# Mutating a minibinder against an actinomycete deaminase

The starting design was a 78-residue minibinder, with an extended N-terminal segment followed by five helices. Its target was a deaminase from Actinomycetes, possibly a single domain of the enzyme.

Target sequence: MSSYLDFFAEFAVTGMVLGVGLGSRPDDWPGTLGDDFHEASWTDHHLVRQFGFIDANFHDGSGEWICDHVNVRPGQMHRFDDMVPKAIGIRYGSFPRRLPFEDVANRLVGAGVEIHHVSRMNMACLEEYWIPEGKVMFSLISEYQREDFPALRLDDVWTATTTTGVDLRAEQLTRYR

Starting design: PRFSISLNLEDLKNMTMEEIIDKVAEVSEFFGISPKNARKILRDIKKKSGSKEEFIDSVKRFLVSYFGIDFDFADLFQ

A model of the two together, with the target as the first chain:
């Protein structure tokens, strides 16, 4: 039996959405999530495709676009009824308006997945939890964002993203639970 | 429906800190952050930064943390 928590836990340990992730091409994503997406270009060499609350990011360093990170934005689930792509809703069922991090963490800990709190906060604001297995960083609403995001609560997940360029040092990481 | 937006962030190193803030805030709505909130956060980062180099490093962290954007930023600051 699959649920929305299985979706986030599977993303945390695989870095993938329905089997697509790093190394994929732009066309792989509509083939999986449908063709209702928004697109933006950061530079001539960077492209993002947004399928509801899921962003696929691509870099063109060699003449073809290759996915180099994936971002899932549960902080946006409250905004519109269609933030969850249909293919995701079919597989995992209904999604809530908010995602308390503790619910995902309970699922991950129950599956024996390592979680590390990151203490490198040189910016105000988001608390970070690192999942080495999937190379996924969870960013959570902290007290500094309460009035900026009134639909969310302390320790709700704002975003979960893959990162290949994370520069984490061992002294910055504390085993969580 | 498909929409396309060009952000044109290729010249960030030639921008003042306020110009960088304005550019990032222009596109923040695509990532679910109002331009007002993005400006508020980025101006706080600017106030806490002791140099443009430190500010740019903090903006890179902002992009990862709030937008989920984690690519090589070298092209943005050439």
């Amino acid at each position: 039996m699959s649920s929305y928590l299985d979706f986030f836990a599977e993303f945390a340990v695989t870095g993938m959405v329905l089997g697509v992730g790093l190394g994929s091409r732009p066309d792989d994503w509509p083939g999986t999530l449908g063709d209702d997406f928004h697109e933006a270009s950061w530079t001539d060499h960077h492209l993002v495709r947004q399928f509801g609350f899921i962003d696929a990011n691509f870099h063109d360093g060699s003449g073809e676009w290759i996915c180099d990170h994936v971002n899932v934005r549960p902080g946006q689930m409250h905004r519109f009824d269609d933030m969850v792509p249909k293919a995701i809703g079919i597989r995992y069922g209904s999604f809530p308006r908010r995602l308390p991090f503790e619910d995902v963490a309970n699922r991950l800990v129950g599956a024996g997945v390592e979680i590390h709190h990151v203490s490198r906060m040189n910016m105000a604001c988001l608390e970070e939890y690192w999942i080495p297995e999937g190379k996924v960083m969870f960013s959570l609403i902290s007290e500094y964002q309460r009035e900026d995001f009134p639909a969310l609560r302390l320790d709700d997940v704002w975003t979960a993203t893959t990162t290949t360029g994370v520069d984490l040092r061992a002294e910055q990481l504390t085993r969580y639970r | 429906p498909r929409f396309s937006i060009s952000l044109n962030l290729e010249d960030l190193k030639n921008m003042t800190m306020e110009e960088i803030i304005d550019k990032v805030a222009e596109v923040s709505e695509f990532f679910g952050i109002s331009p007002k909130n993005a400006r508020k956060i980025l101006r706080d980062i600017k106030k806490k930064s002791g140099s443009k180099e430190e500010f740019i490093d903090s903006v890179k962290r902002f992009l990862v943390s709030y937008f989920g954007i984690d690519f090589d930023f070298a092209d943005l600051f050439q």

The binder's N-terminal segment lay alongside target residues E39 to W42, joined to them by backbone hydrogen bonds. Binder side chains L7, V27, F31, I69 and F71 gathered around the target's W42. Elsewhere, the binder's Y66 rested against target C125 and L126, and its D70 hydrogen-bonded to target T163 and T164.

Every structure and outcome here was computed, not measured. Each mutant was built from and compared with the working design, the best one up to that point.

## I41M

The binder's I41, in helix 3, had no lasting contact with the target. Following I41M, the complex was predicted to be less stable. The methionine reached target C125 and Q145, but the binder shifted and lost backbone bonds to target E39 and S41, probably a poor trade.

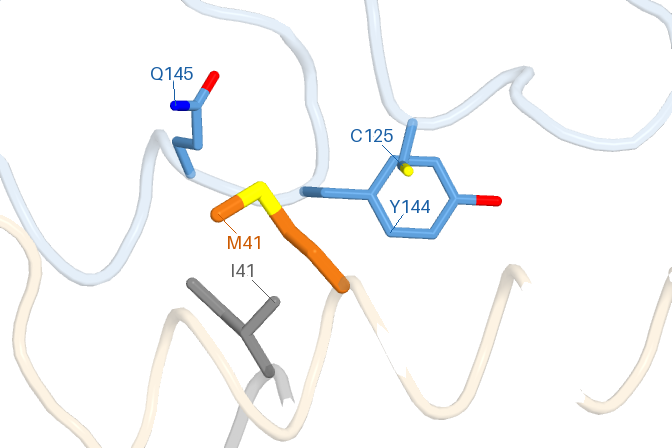
I41M near target C125, Y144 and Q145, with the old side chain gray, the new one orange and target residues blue. Dashes in these pictures mark polar contacts in a single prediction; some don't hold up in repeat predictions, and the text doesn't count them.

## P1G

The binder's first residue, P1, only grazed target D36, F37 and H38. With glycine there, predicted binding dropped sharply, and the mutant could not be placed reliably. Proline restricts the backbone while glycine frees it, so the mutation may have loosened the segment that paired with the target.

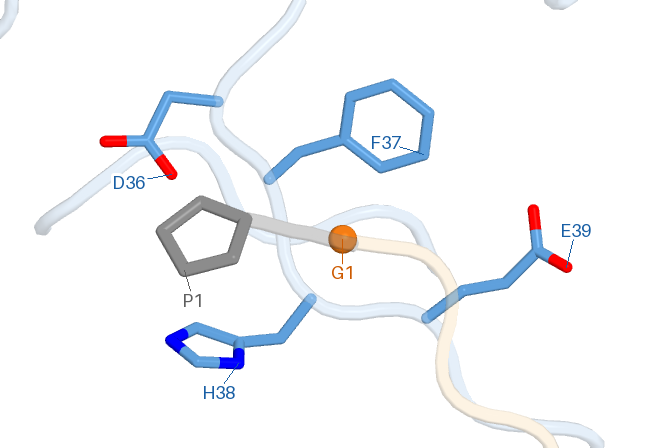
P1G, overlaid on the earlier pose, near target D36, F37, H38 and E39.

## F77Y

F77, in the binder's last helix, made no consistent target contact. Versus the working design, F77Y was computed to be the weaker binder. The tyrosine met target H45 and H59, but the binder moved, and lost N-terminal contacts with target F37 to E39 may have outweighed that gain.

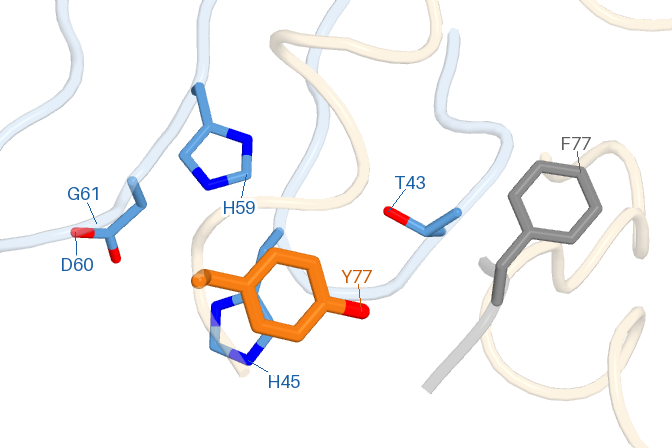
F77Y near target H45 and H59, with the old binder overlaid on the new pose.

## F3Y

The binder's F3 leaned on target H38 and shared a backbone bond with target E39. The prediction for F3Y was much poorer binding. The backbone bond survived, but both this ring and the binder's F30 lost touch with target H38. The added hydroxyl may have been hard to accommodate there.

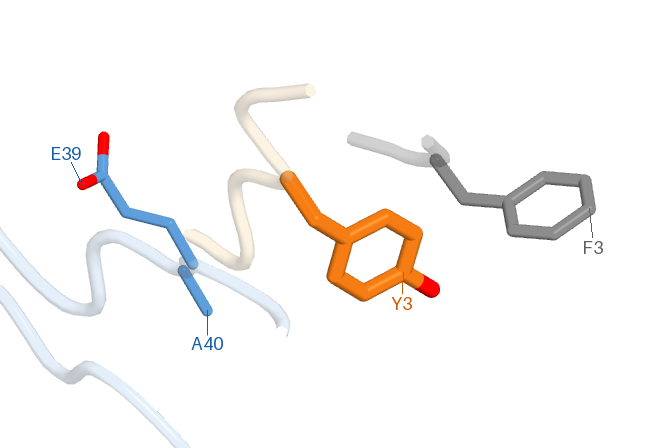
F3Y beside target E39 and A40, with the old binder overlaid on the new pose.

## L7E

The binder's L7 nestled against target S41 and W42 and bonded to the former's backbone. The L7E mutant's affinity was estimated to be far lower than the working design's. No dependable pose emerged, plausibly because burying a charge against tryptophan costs glutamate its favorable contact with water.

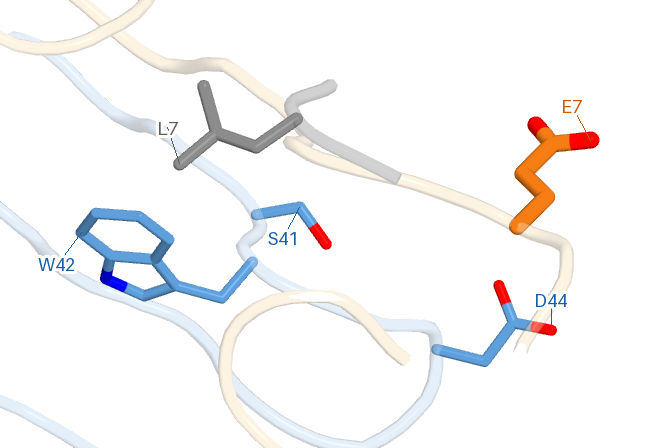
L7E, overlaid on the earlier pose, near target S41, W42 and D44.

## D70N

The binder's D70 hydrogen-bonded to target H69, T163 and the backbone of T164. D70N was modelled as a much worse binder than the working design. In a shifted pose, the asparagine stayed against target H69 but bonded to the backbone of target D68 instead of the threonines. Asparagine replaces an acceptor oxygen with a donor group and removes the charge, which probably suited that threonine loop poorly.

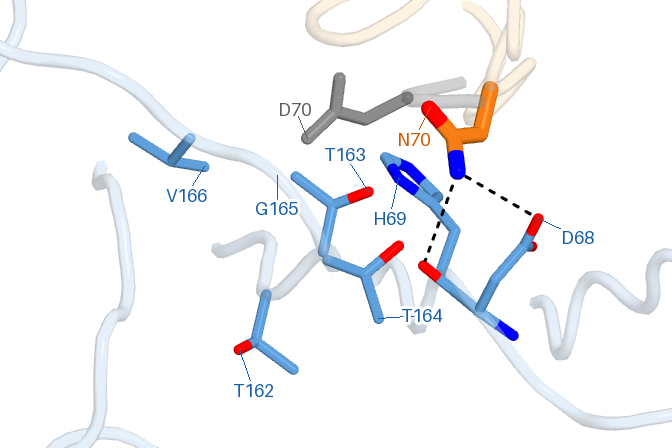
D70N among target D68, H69, T163 and T164.

## V64N, S65L, I69K and F71L

In the binder, V64 skimmed target T161, S65 touched target L126, and I69 and F71 lay against target W42, with F71 also meeting target H46 and H69. Following these mutations, the complex was predicted to be far less stable, and its arrangement was uncertain. Lysine in the nonpolar cluster is a plausible cause, though no mutation was tested alone.

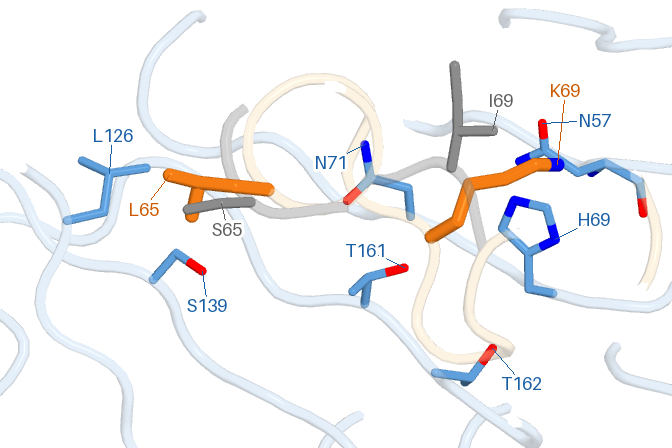
S65L and I69K, overlaid on the earlier pose, near target H69, N71, L126 and T161.

## P1V, N37T, D70N and D75Q

The binder's P1 sat loosely by target D36 to H38, and its D75 by target H46 and H59. Its N37 bonded to the backbone of target D148, and its D70 to the target's threonine loop. Given these mutations, predicted binding dropped.

In the altered pose, binder T37 reached target Y144 and D148 and binder Q75 met target H59, while N70 again lacked the threonine bonds. The drop was smaller than with D70N alone, so the other mutations together may have compensated in part.

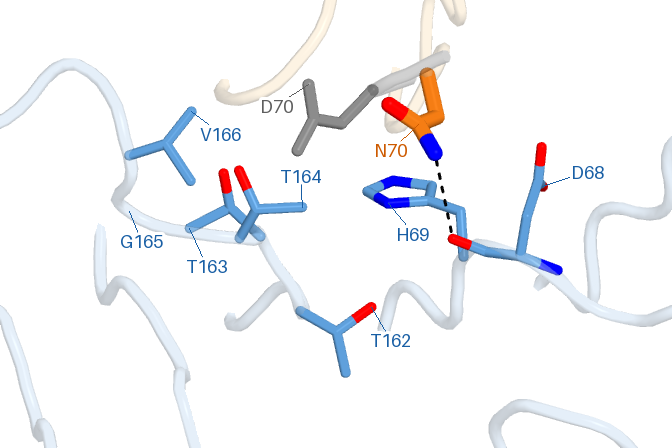
D70N within the combined mutant, near target D68, H69, T163 and T164.

## N8S, E10K, Y66N and I69V

Binder N8 and I69 contacted target W42, while E10 lay by target T43 and D44. Binder Y66 covered target C125 and L126. Versus the working design, this mutant was expected to be the weaker binder.

The binder's N66 kept hydrogen bonds to target Q145 and W158 but lost the ring's packing, and its V69 only brushed target W42. Its S8 and K10 found no stable partners. Lost contacts probably outweighed any relief of charge repulsion near target D44, but the blame cannot be divided.

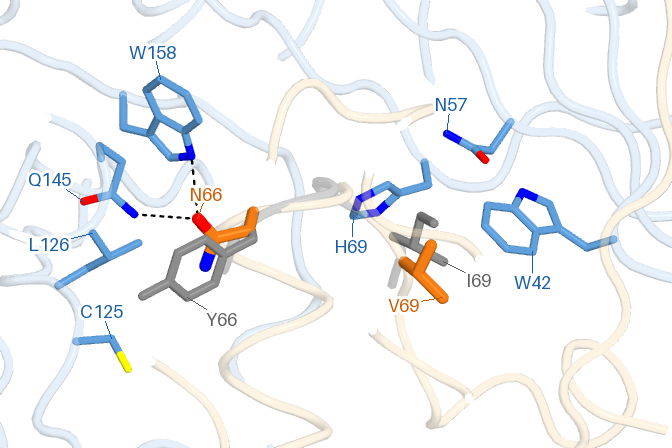
Y66N and I69V with target W42, C125, L126, Q145 and W158.

## F31Y, I45L, F73L and A74V

The binder's F31 rested on target W42, whereas its I45, F73 and A74 had no persistent target contacts. The computed verdict on these mutations was greatly improved binding, and the mutant became the working design.

Binder Y31 kept the packing on target W42 and added a hydrogen bond to it. L45 met target N122 and A124, L73 met target D68, H69 and T164, and V74 met target H46. The binder resettled, giving up some N-terminal contacts with target F37 to E39. Broader packing and the new polar bond probably helped, though no single mutation can be credited.

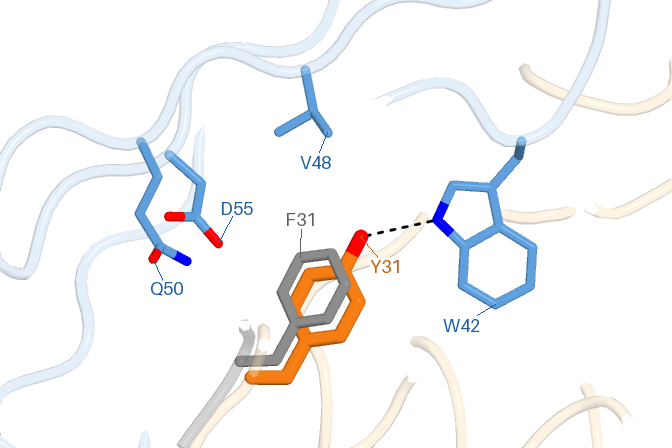
F31Y with target W42, V48, Q50 and D55.

## P1R, I5S, S58Y and G68S

The binder's I5 now held target W42 through both backbone and side chain. Its P1, S58 and G68 made only glancing contacts, near target E39, M121 and H69 respectively. The mutant's affinity was estimated to be far below the working design's.

Binder R1 bonded to target H38 and binder S68 to target H69, while Y58 hardly engaged. Binder S5 paired with the backbone of target S41 but left W42, and the shifted binder lost bonds to target Y144 and D148. Those losses may explain the result.

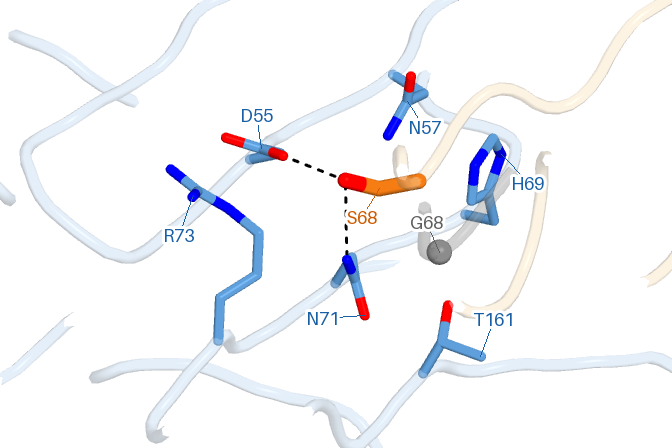
G68S near target N57, H69, N71 and T161.

## S6R

The binder's S6 lightly touched target W42. S6R was modelled as a worse binder than the working design. The arginine formed a salt bridge with target D44, but contacts with target Y144 and N122 disappeared elsewhere. Salt bridges must compete with water, and this one may have earned too little to cover the losses.

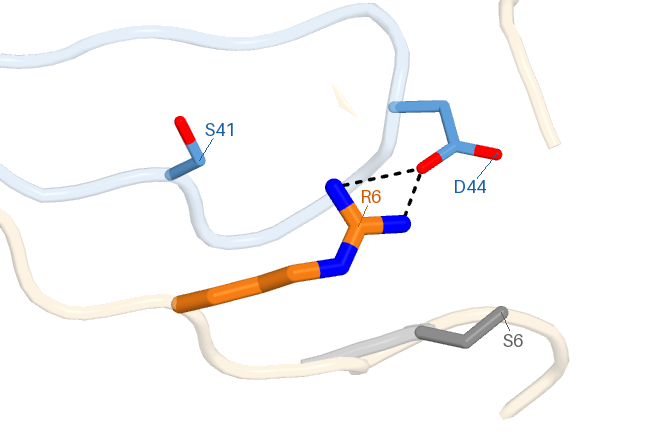
S6R near target S41 and D44, with the old binder overlaid on the new pose.

## F3V

In the working design, F3 sat against target A40. Following F3V, the predicted complex was less stable. Valine gained a backbone bond to target S41 but lost the ring's packing. Since tyrosine had also fared poorly, this position seemed to prefer a large, wholly nonpolar side chain.

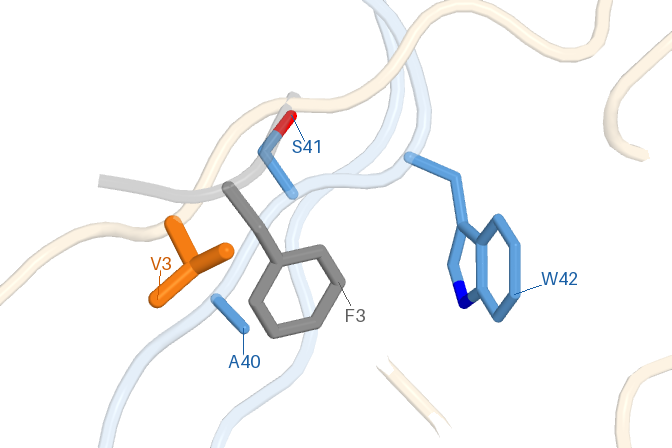
F3V beside target A40, S41 and W42.

## G32F, R61Y, L73N and F77D

Binder G32 lay loosely near target F149 and W158, and R61 formed a salt bridge with target E128. Binder L73 touched target D68, H69 and T164, and F77 touched target H59. With these mutations, expected binding fell steeply, and no trustworthy pose was found. Losing the salt bridge, making nonpolar contacts polar and crowding a glycine site could each have contributed.

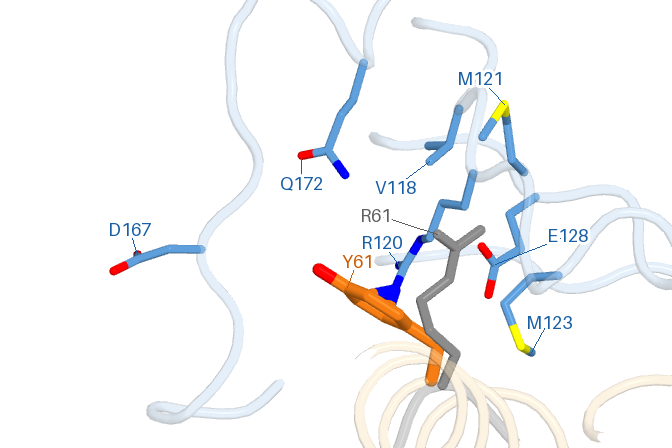
R61Y near target R120, M121, M123 and E128.

## Q78S

The binder's last residue, Q78, lay against target T43 and hydrogen-bonded to it. Versus the working design, Q78S was predicted to be the weaker binder. Serine only brushed target H45 and was probably too short to reach the old partner. Binder F67 also lost contact with target W42.

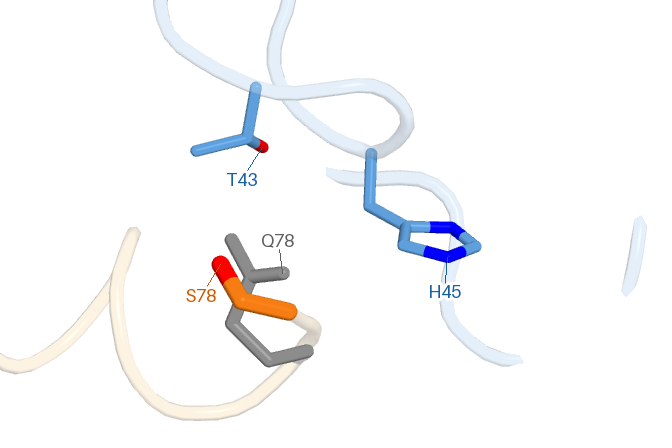
Q78S near target T43 and H45.

## P1G on the updated design

The binder's P1 now skimmed target E39 and A40. The prediction for P1G in this setting was poorer binding. Glycine made no lasting contact, and binder I5 lost its packing on target W42, again suggesting a loosened N-terminus.

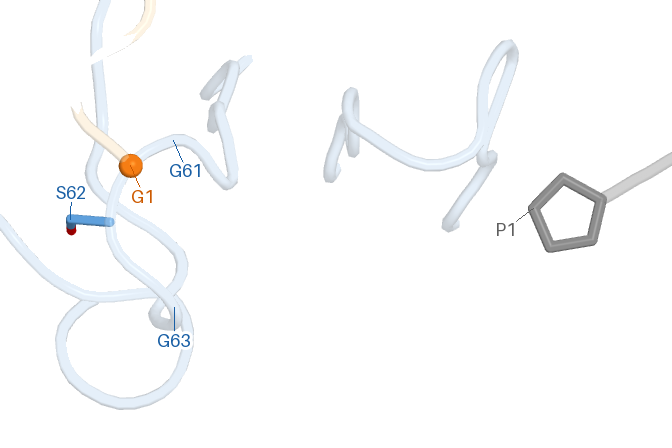
P1G with target G61, S62 and G63, with the old binder overlaid on the new pose.

## I5L

The binder's I5 pressed against target W42 and shared a backbone bond with it. The I5L mutant's affinity was estimated to be higher than the working design's, and the mutation was kept.

Leucine stayed against target W42 while its backbone bond moved to target S41, and binder R2 gained bonds to target H38 and E39. Leucine branches farther from the backbone than isoleucine, which may have eased the pairing while preserving the nonpolar bulk that serine lacked.

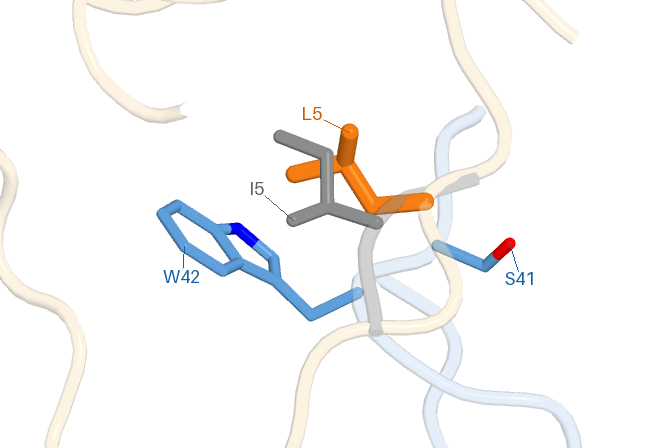
I5L beside target S41 and W42.

## What this target wants from a binder

The best design carried I5L, F31Y, I45L, F73L and A74V. It was predicted to bind far better than the start, with a confidently modelled interface.

Final design: PRFSLSLNLEDLKNMTMEEIIDKVAEVSEFYGISPKNARKILRDLKKKSGSKEEFIDSVKRFLVSYFGIDFDLVDLFQ

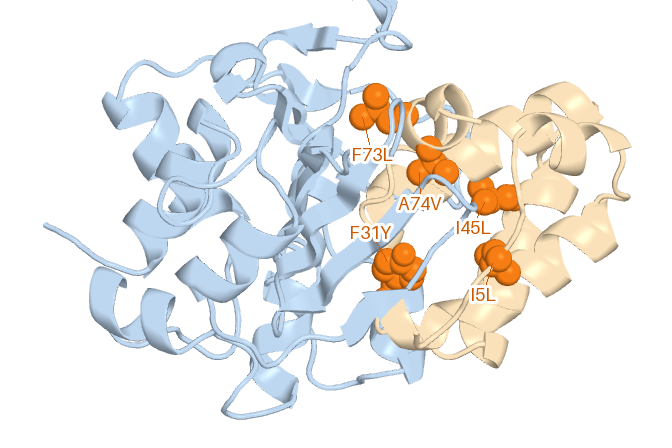
The final complex, with the target pale blue, the binder pale orange and side chains that differ from the start as orange spheres.

The predictions favor surrounding the target's W42 with nonpolar side chains, here the binder's F3, L5, L7, V27, L63, F67, I69 and F71, while the N-terminal backbone pairs with target E39 to W42. Along that segment they prefer proline over glycine at position 1, phenylalanine at 3, and leucine at 5 and 7. They also favor, as a set, a hydrogen-bonding tyrosine at 31 and aliphatic side chains at 45, 73 and 74.

Among the binder's polar contacts, single mutations support aspartate at 70 for the target's threonine loop and glutamine at 78 for target T43. Keeping binder R61 and Y66 also looks sensible, although that evidence came from combined mutations.

The predictions argue against putting charge into the cluster around target W42, shrinking its side chains or loosening the N-terminus. They also caution against judging a mutation by its own new contacts: I41M, F77Y and S6R each gained some, lost others elsewhere and lowered predicted binding.